Substitutions in a nanobody modelled against the UPF0235 protein Lisr_2582

A phenylalanine on a helix of Lisr_2582, a UPF0235 protein from Legionellales, lay at the heart of the site studied here, among leucines, basic side chains and a neighbouring strand. All structures, and the consequences of every substitution, were computed rather than measured.

The target sequence was: MSSQADNDWYKILTDGIELFLYIKPGSKKNEIIGLHAGKLKIKVNSPPQEGKANKVLIKFLSSKCNIPRSRFILRKGENSRIKTLFIHCEPRQIFSALKKDLLNL

The starting nanobody was: EVQLVESGGGVVQPGGSLRLSCAASGSISSRYHTAWYRQAPGKQRELVALITRGGSTNSADSVKGRFTISRVNAKDTVYLQMNSLRPEDTALYYCYMFNARIGDFEEYWGQGTLVTVSS

Co-folded model of the target and the binder:
């Protein structure tokens, strides 16, 4: 049954999109790998120190979505695996870029 | 497959009102987010208004206070009430429904309905 209150891994706004992420550092490569507690789980190739993971994460998504890094704002979770990342973009730009990754999970 | 049919476009004078409708095939509107986009000639397509599957609404700053998106689930129809229309609102208006679930990504576009605001 569908739920009107489903917690999505994103929140769409008219000037951008918030992503709700769970970050796993210490990986061999950067990769979207599924959900963790309703958040988009992303492995990042960075040391386990959480501050270093933020730069790697933003660079990964910026390159994957072809959106300049200056459009990315880390709103919550600077020192946490659980992050809220806002992207100033037309929201479909994110979904189009991630469509293949989302379908293959 | 979902099909979306927009209606309600037309020609109106500045200051006028129109209500656009987006009818979806089947009982799916509460399972999808729905957005209205518009594209004027020579311009990029822009998001105008959005209603989430949970019923939360948002509108672009350029139309805030003038346009209202709503949904009637029993009719599988989403509406865009456009008030205080201006010439710059002239565009082809598209209905877009989507979900972005892991393993199940669906998106659907309507054919568009033309809104012309001219004196």
């Amino acid at each position: 049954m569908s739920s009107q209150a489903d917690n999505d891994w994103y929140k769409i706004l008219t000037d951008g999109i918030e992503l709700f992420l769970y970050i796993k550092p210490g990986s061999k490569k950067n990769e979207i790998i599924g959900l963790h507690a309703g958040k988009l789980k992303i492995k990042v190739n960075s040391p386990p120190q959480e501050g270093k993971a933020n730069k790697v994460l933003i660079k990964f998504l910026s390159s994957k979505c072809n959106i300049p890094r200056s459009r990315f704002i880390l709103r919550k979770g600077e020192n946490s695996r659980i992050k809220t990342l806002f992207i100033h973009c037309e929201p479909r730009q994110i979904f189009s870029a991630l469509k293949k990754d989302l379908l293959n999970l | 497959e979902v099909q979306l049919v927009e209606s309600g476009g037309g020609v109106v004078q500045p200051g006028g009102s129109l209500r656009l409708s987006c009818a979806a095939s089947g009982s799916i509107s509460s399972r999808y987010h729905t957005a209205w986009y518009r594209q004027a000639p020579g311009k990029q397509r822009e998001l105008v208004a959005l209603i989430t599957r949970g019923g939360s609404t948002n509108s672009a700053d350029s139309v805030k206070g003038r346009f209202t998106i709503s949904r009637v689930n029993a009719k599988d129809t989403v509406y865009l009430q456009m008030n205080s229309l201006r010439p710059e609102d002239t565009a082809l208006y598209y209905c877009y429904m989507f979900n972005a679930r892991i393993g199940d990504f669906e998106e659907y576009w309507g054919q568009g309905t033309l809104v012309t605001v001219s004196s």

Residues were numbered sequentially along each chain, not by an antibody scheme. Each mutant was made from, and compared with, the best design up to that point, termed the baseline.

A100L altered a CDR3 alanine that lay against the target's Tyr10 and Phe95. When it was introduced, predicted binding improved, and the mutant became the baseline. Leucine kept those neighbours and also reached the side of target Trp9 and Leu102, probably filling hydrophobic space that a methyl group had left empty.

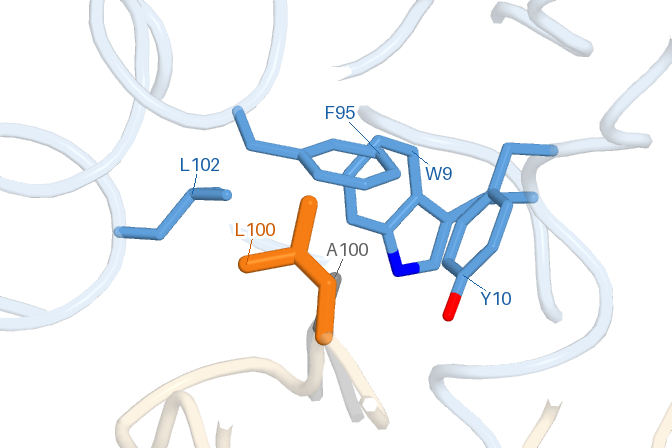
A100L beside target Trp9, Tyr10, Phe95 and Leu102, with the old side chain gray, the new one orange and the target's residues blue. These views use one predicted model apiece and draw its polar contacts as dashes; the text follows the consensus of the predictions, so the two can differ.

I102R replaced a CDR3 isoleucine resting on target Leu35 and Leu105. This mutant was predicted to bind far worse. Arginine retained Leu35 but lost Leu105, and its charge was presumably ill suited to so nonpolar a patch.

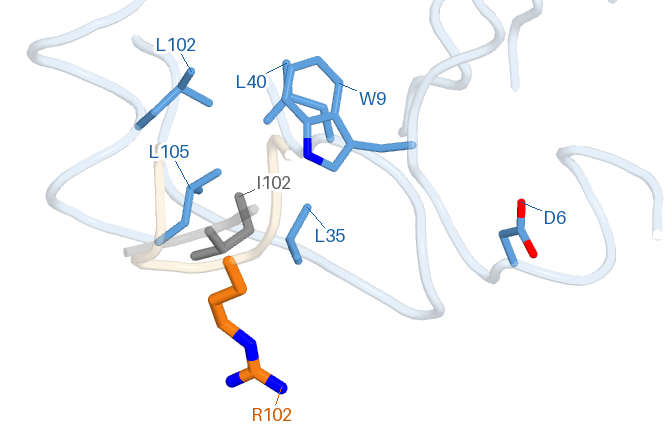
I102R with target Leu35, Leu40, Leu102 and Leu105.

R53N shortened a CDR2 arginine that, in the baseline, only grazed target Gln4. Put simply, it made the nanobody hold less tightly in the prediction. Asparagine merely brushed target Asn7, so the contacts explained little, although losing a positive charge near the target's Asp6 and Asp8 may have mattered.

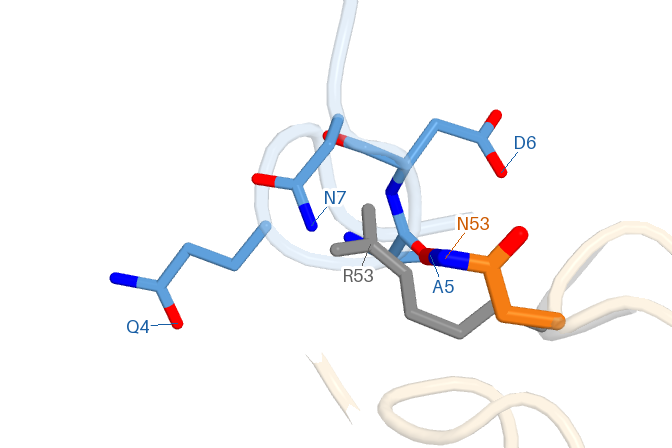
R53N near target Gln4, Ala5, Asp6 and Asn7.

L50P changed a CDR2 leucine lying over target Ile12 and Leu13. Its computed effect on binding was neutral, and the baseline was retained. Proline kept Ile12 and exchanged Leu13 for Thr14, suggesting that a compact nonpolar ring could cover this strand comparably well.

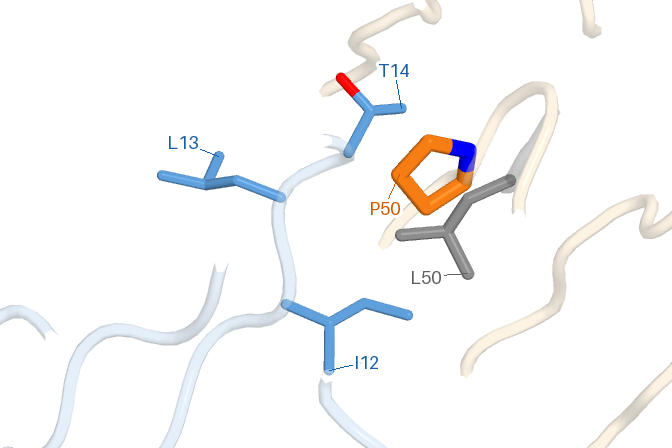
L50P against target Ile12, Leu13 and Thr14.

L100Y revisited the CDR3 leucine nestled among target Trp9, Tyr10, Phe95 and Leu102. With this substitution, predicted binding weakened. Tyrosine preserved the backbone hydrogen bond to Tyr10 but lost Trp9 and Leu102. The hollow apparently suited a branched aliphatic group better than either a methyl group or a long, flat ring.

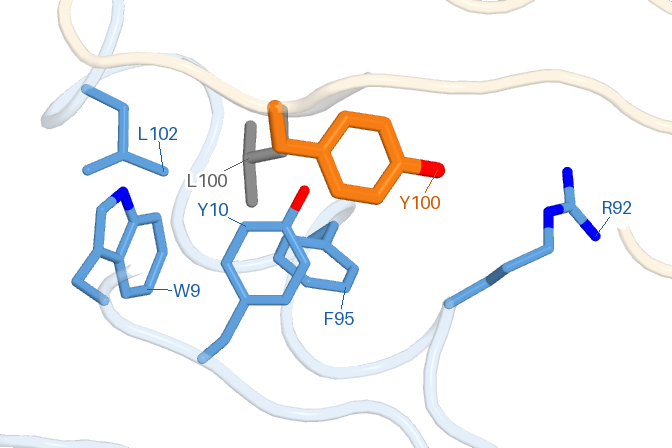
L100Y among target Trp9, Tyr10, Phe95 and Leu102.

G103F and F105W were combined in CDR3, where the glycine formed a main-chain hydrogen bond with target Leu102 and the phenylalanine met target Phe95 and Lys99. The double mutant was expected to bind much more weakly. Tryptophan added target Leu102 and Leu103, whereas the new phenylalanine lost the hydrogen bond and found no lasting partner. The loop may have needed glycine's flexibility, but neither substitution was tested alone.

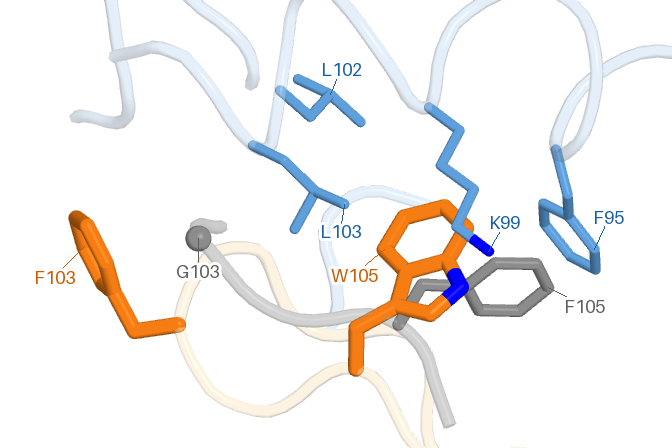
G103F and F105W with target Phe95, Lys99, Leu102 and Leu103.

R53L and Y96H together replaced the CDR2 arginine skimming target Gln4 and a CDR3 tyrosine lying against target Arg92. In short, the pair greatly loosened the modelled binding. Leucine settled against Gln4 and histidine still met Arg92, so the contacts did not account for the loss, nor could it be assigned to either substitution.

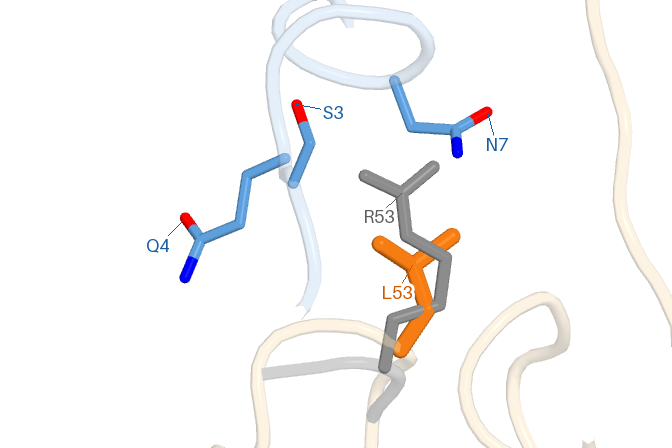
R53L near target Ser3, Gln4 and Asn7.

Y96K changed that same tyrosine, the partner of target Arg92, on its own. The predicted effect was a large reduction in binding. No reliable arrangement of the complex emerged, so new contacts could not be read. Plausibly, lysine set a positive charge against the arginine where an aromatic ring had offered a favourable face.

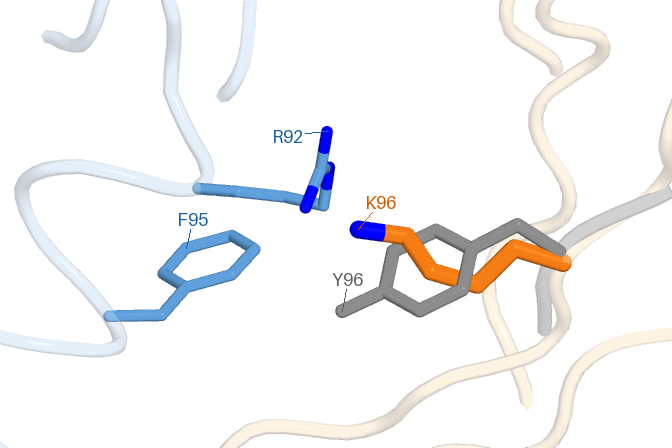
Y96K laid onto the earlier design's pose, beside target Arg92 and Phe95.

N58G and G103F replaced a CDR2 asparagine hydrogen-bonded to target Thr14 and the CDR3 glycine bonded to the backbone of target Leu102. When both were introduced, computed binding fell sharply. The new glycine scarcely reached Thr14, and the phenylalanine met target Leu105 but gave up the backbone bond. Either loss could have been responsible.

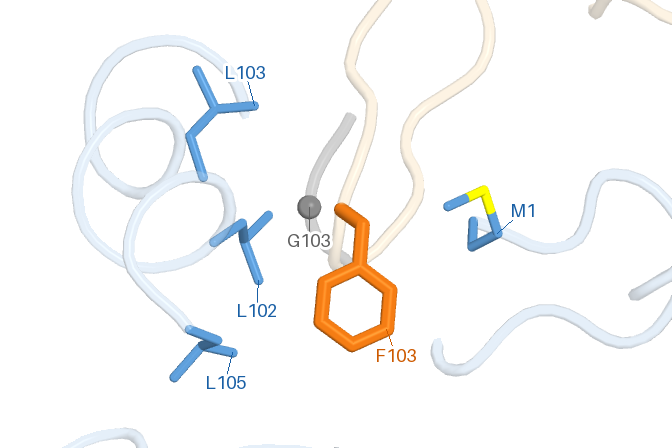
G103F near target Leu102, Leu103 and Leu105.

N58D placed a charge on the asparagine that touched target Leu13 and bonded to Thr14, including its backbone. The mutant was predicted to bind better and became the baseline. Aspartate kept the hydrogen bonds to Thr14 despite lying close to the like-charged target Asp15. A carboxylate may have accepted those bonds more strongly, though the contacts alone showed no clear gain.

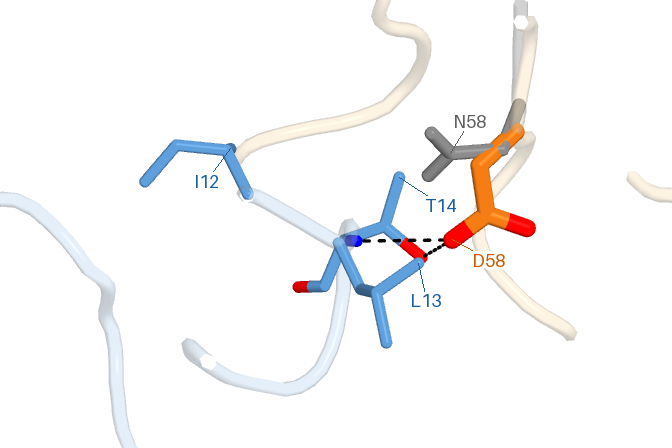
N58D alongside target Ile12, Leu13 and Thr14.

N99D altered a CDR3 asparagine at the fringe of target Tyr10. In plain terms, the nanobody was expected to hold much as before, and the substitution was not kept. Aspartate was equally peripheral, which probably explained why its charge mattered so little.

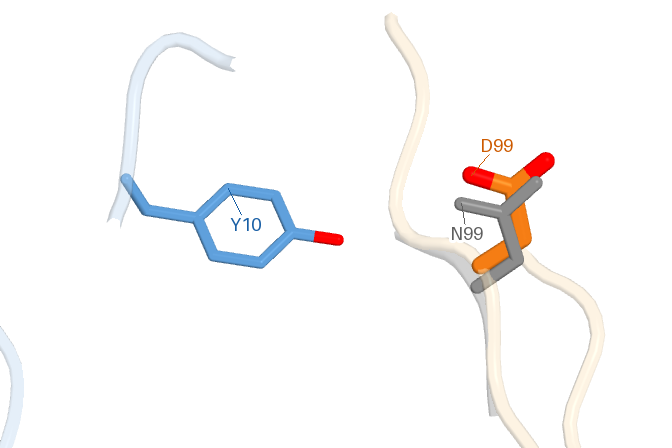
N99D beside target Tyr10.

Y96F removed the hydroxyl from the CDR3 tyrosine facing target Arg92. The modelled effect was neutral, and tyrosine remained in the baseline. Phenylalanine made the same contact, implying, together with the lysine mutant, that the ring mattered and the hydroxyl was dispensable.

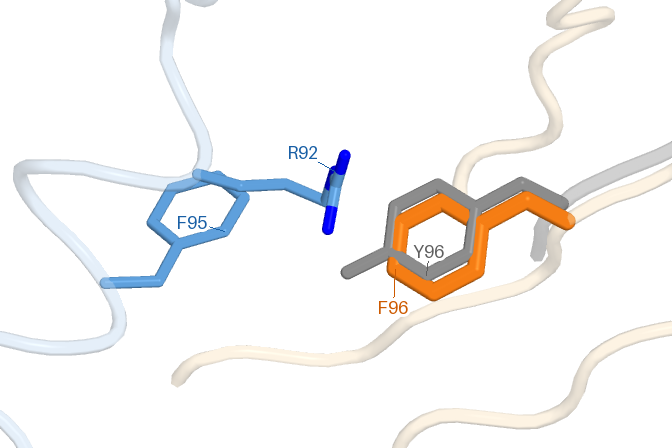
Y96F with target Arg92 and Phe95.

T52Y enlarged a CDR2 threonine that made only glancing contact with target Ile12. On its introduction, predicted binding weakened greatly. Tyrosine met target Lys11 and Ile12 and bonded to the latter's backbone, but the nanobody's His33 lost its hydrogen bond to target Tyr10. The bulky ring may have disturbed the surrounding fit.

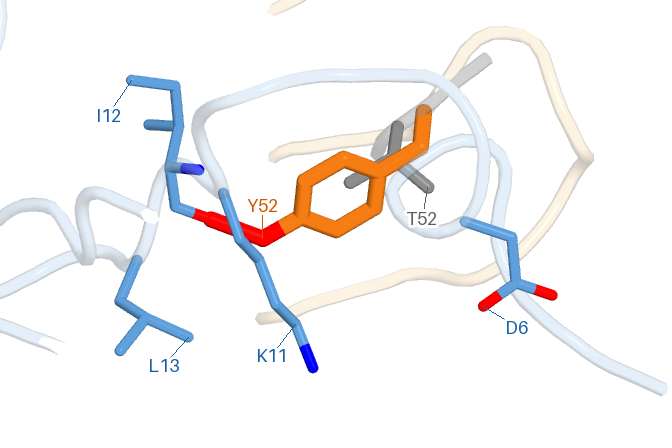
T52Y near target Lys11, Ile12 and Leu13.

L50W and G54N changed two CDR2 residues, the leucine over target Ile12 and Leu13 and a glycine with no consistent partner. This mutant bound far worse in the prediction. Tryptophan kept only Ile12, while asparagine reached target Gln4. Crowding at the strand or strain in the loop was possible, but the two effects could not be separated.

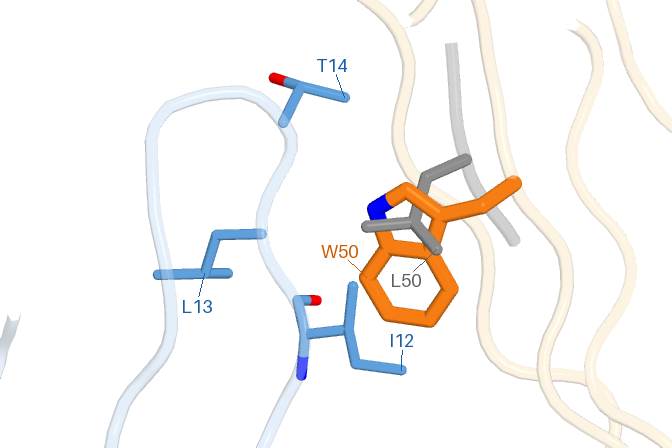
L50W against target Ile12, Leu13 and Thr14.

F98I and D104L were paired in CDR3, where the phenylalanine spanned target Ile12 and Phe95 and the aspartate brushed target Leu103. Put simply, they tightened predicted binding, and both entered the baseline. Isoleucine kept only Phe95 and leucine stayed marginal, while the nanobody's His33 gained target Ile12 and its Arg53 bonded to target Tyr10. The interface may have settled more closely, although neither substitution could be credited alone.

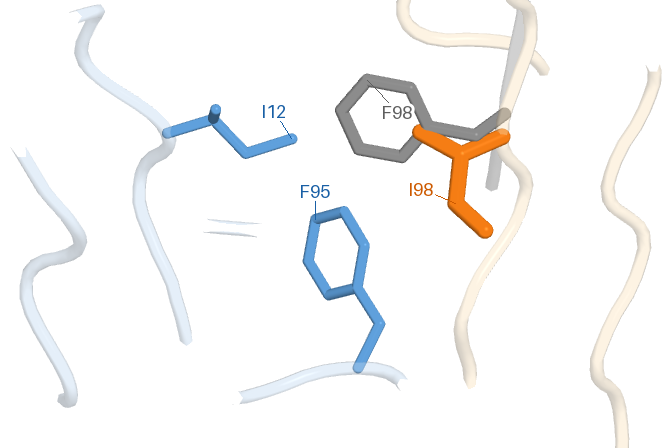
F98I with target Ile12 and Phe95.

H33N replaced the CDR1 histidine that hydrogen-bonded to target Tyr10 and lay against both it and Ile12. Its effect on computed binding was neutral, and histidine stayed. Asparagine kept only Ile12, and the bond from the nanobody's Arg53 to Tyr10 also disappeared, suggesting that these polar contacts were not essential.

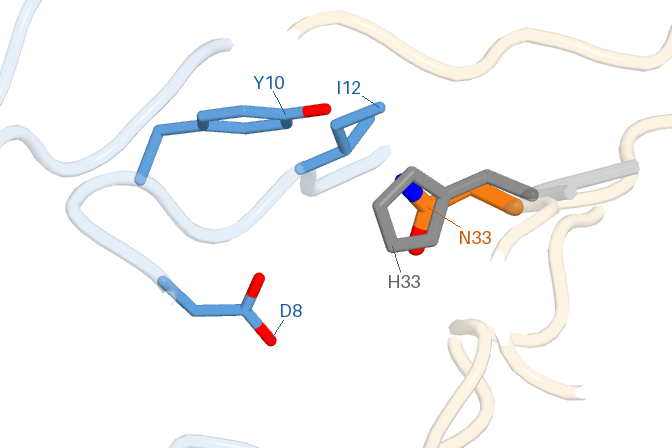
H33N among target Asp8, Tyr10 and Ile12.

The best design overall carried A100L, N58D, F98I and D104L. It was predicted to bind far better than the starting nanobody, with a confidently modelled interface.

Its sequence was: EVQLVESGGGVVQPGGSLRLSCAASGSISSRYHTAWYRQAPGKQRELVALITRGGSTDSADSVKGRFTISRVNAKDTVYLQMNSLRPEDTALYYCYMINLRIGLFEEYWGQGTLVTVSS

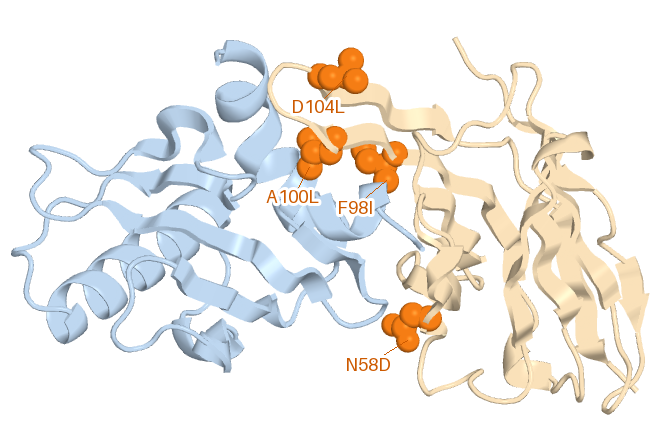
The final complex, with the target pale blue, the nanobody pale orange and side chains differing from the start shown as orange spheres.

Taken together, the predictions favoured a nonpolar CDR3 against the target's hydrophobic face: leucine at binder position 100 among target Trp9, Tyr10, Phe95 and Leu102, and isoleucine at 102 against target Leu35 and Leu105. Ile98 and Leu104 were favoured as a pair. The binder's Gly103 and Phe105 held the target helix and were best retained, though they were varied only in double mutants. Target Arg92 called for tyrosine or phenylalanine at binder position 96. In CDR2, the predictions preferred aspartate at 58 for hydrogen bonding to target Thr14, leucine or proline at 50, and arginine at 53, which formed a salt bridge with target Asp8 in the final model. Binder positions 33 and 99 tolerated the polar replacements tried. The changes to avoid were positive charge at 96 or 102, tyrosine at 52 or 100 and, less certainly, bulky rings at 50 or 103.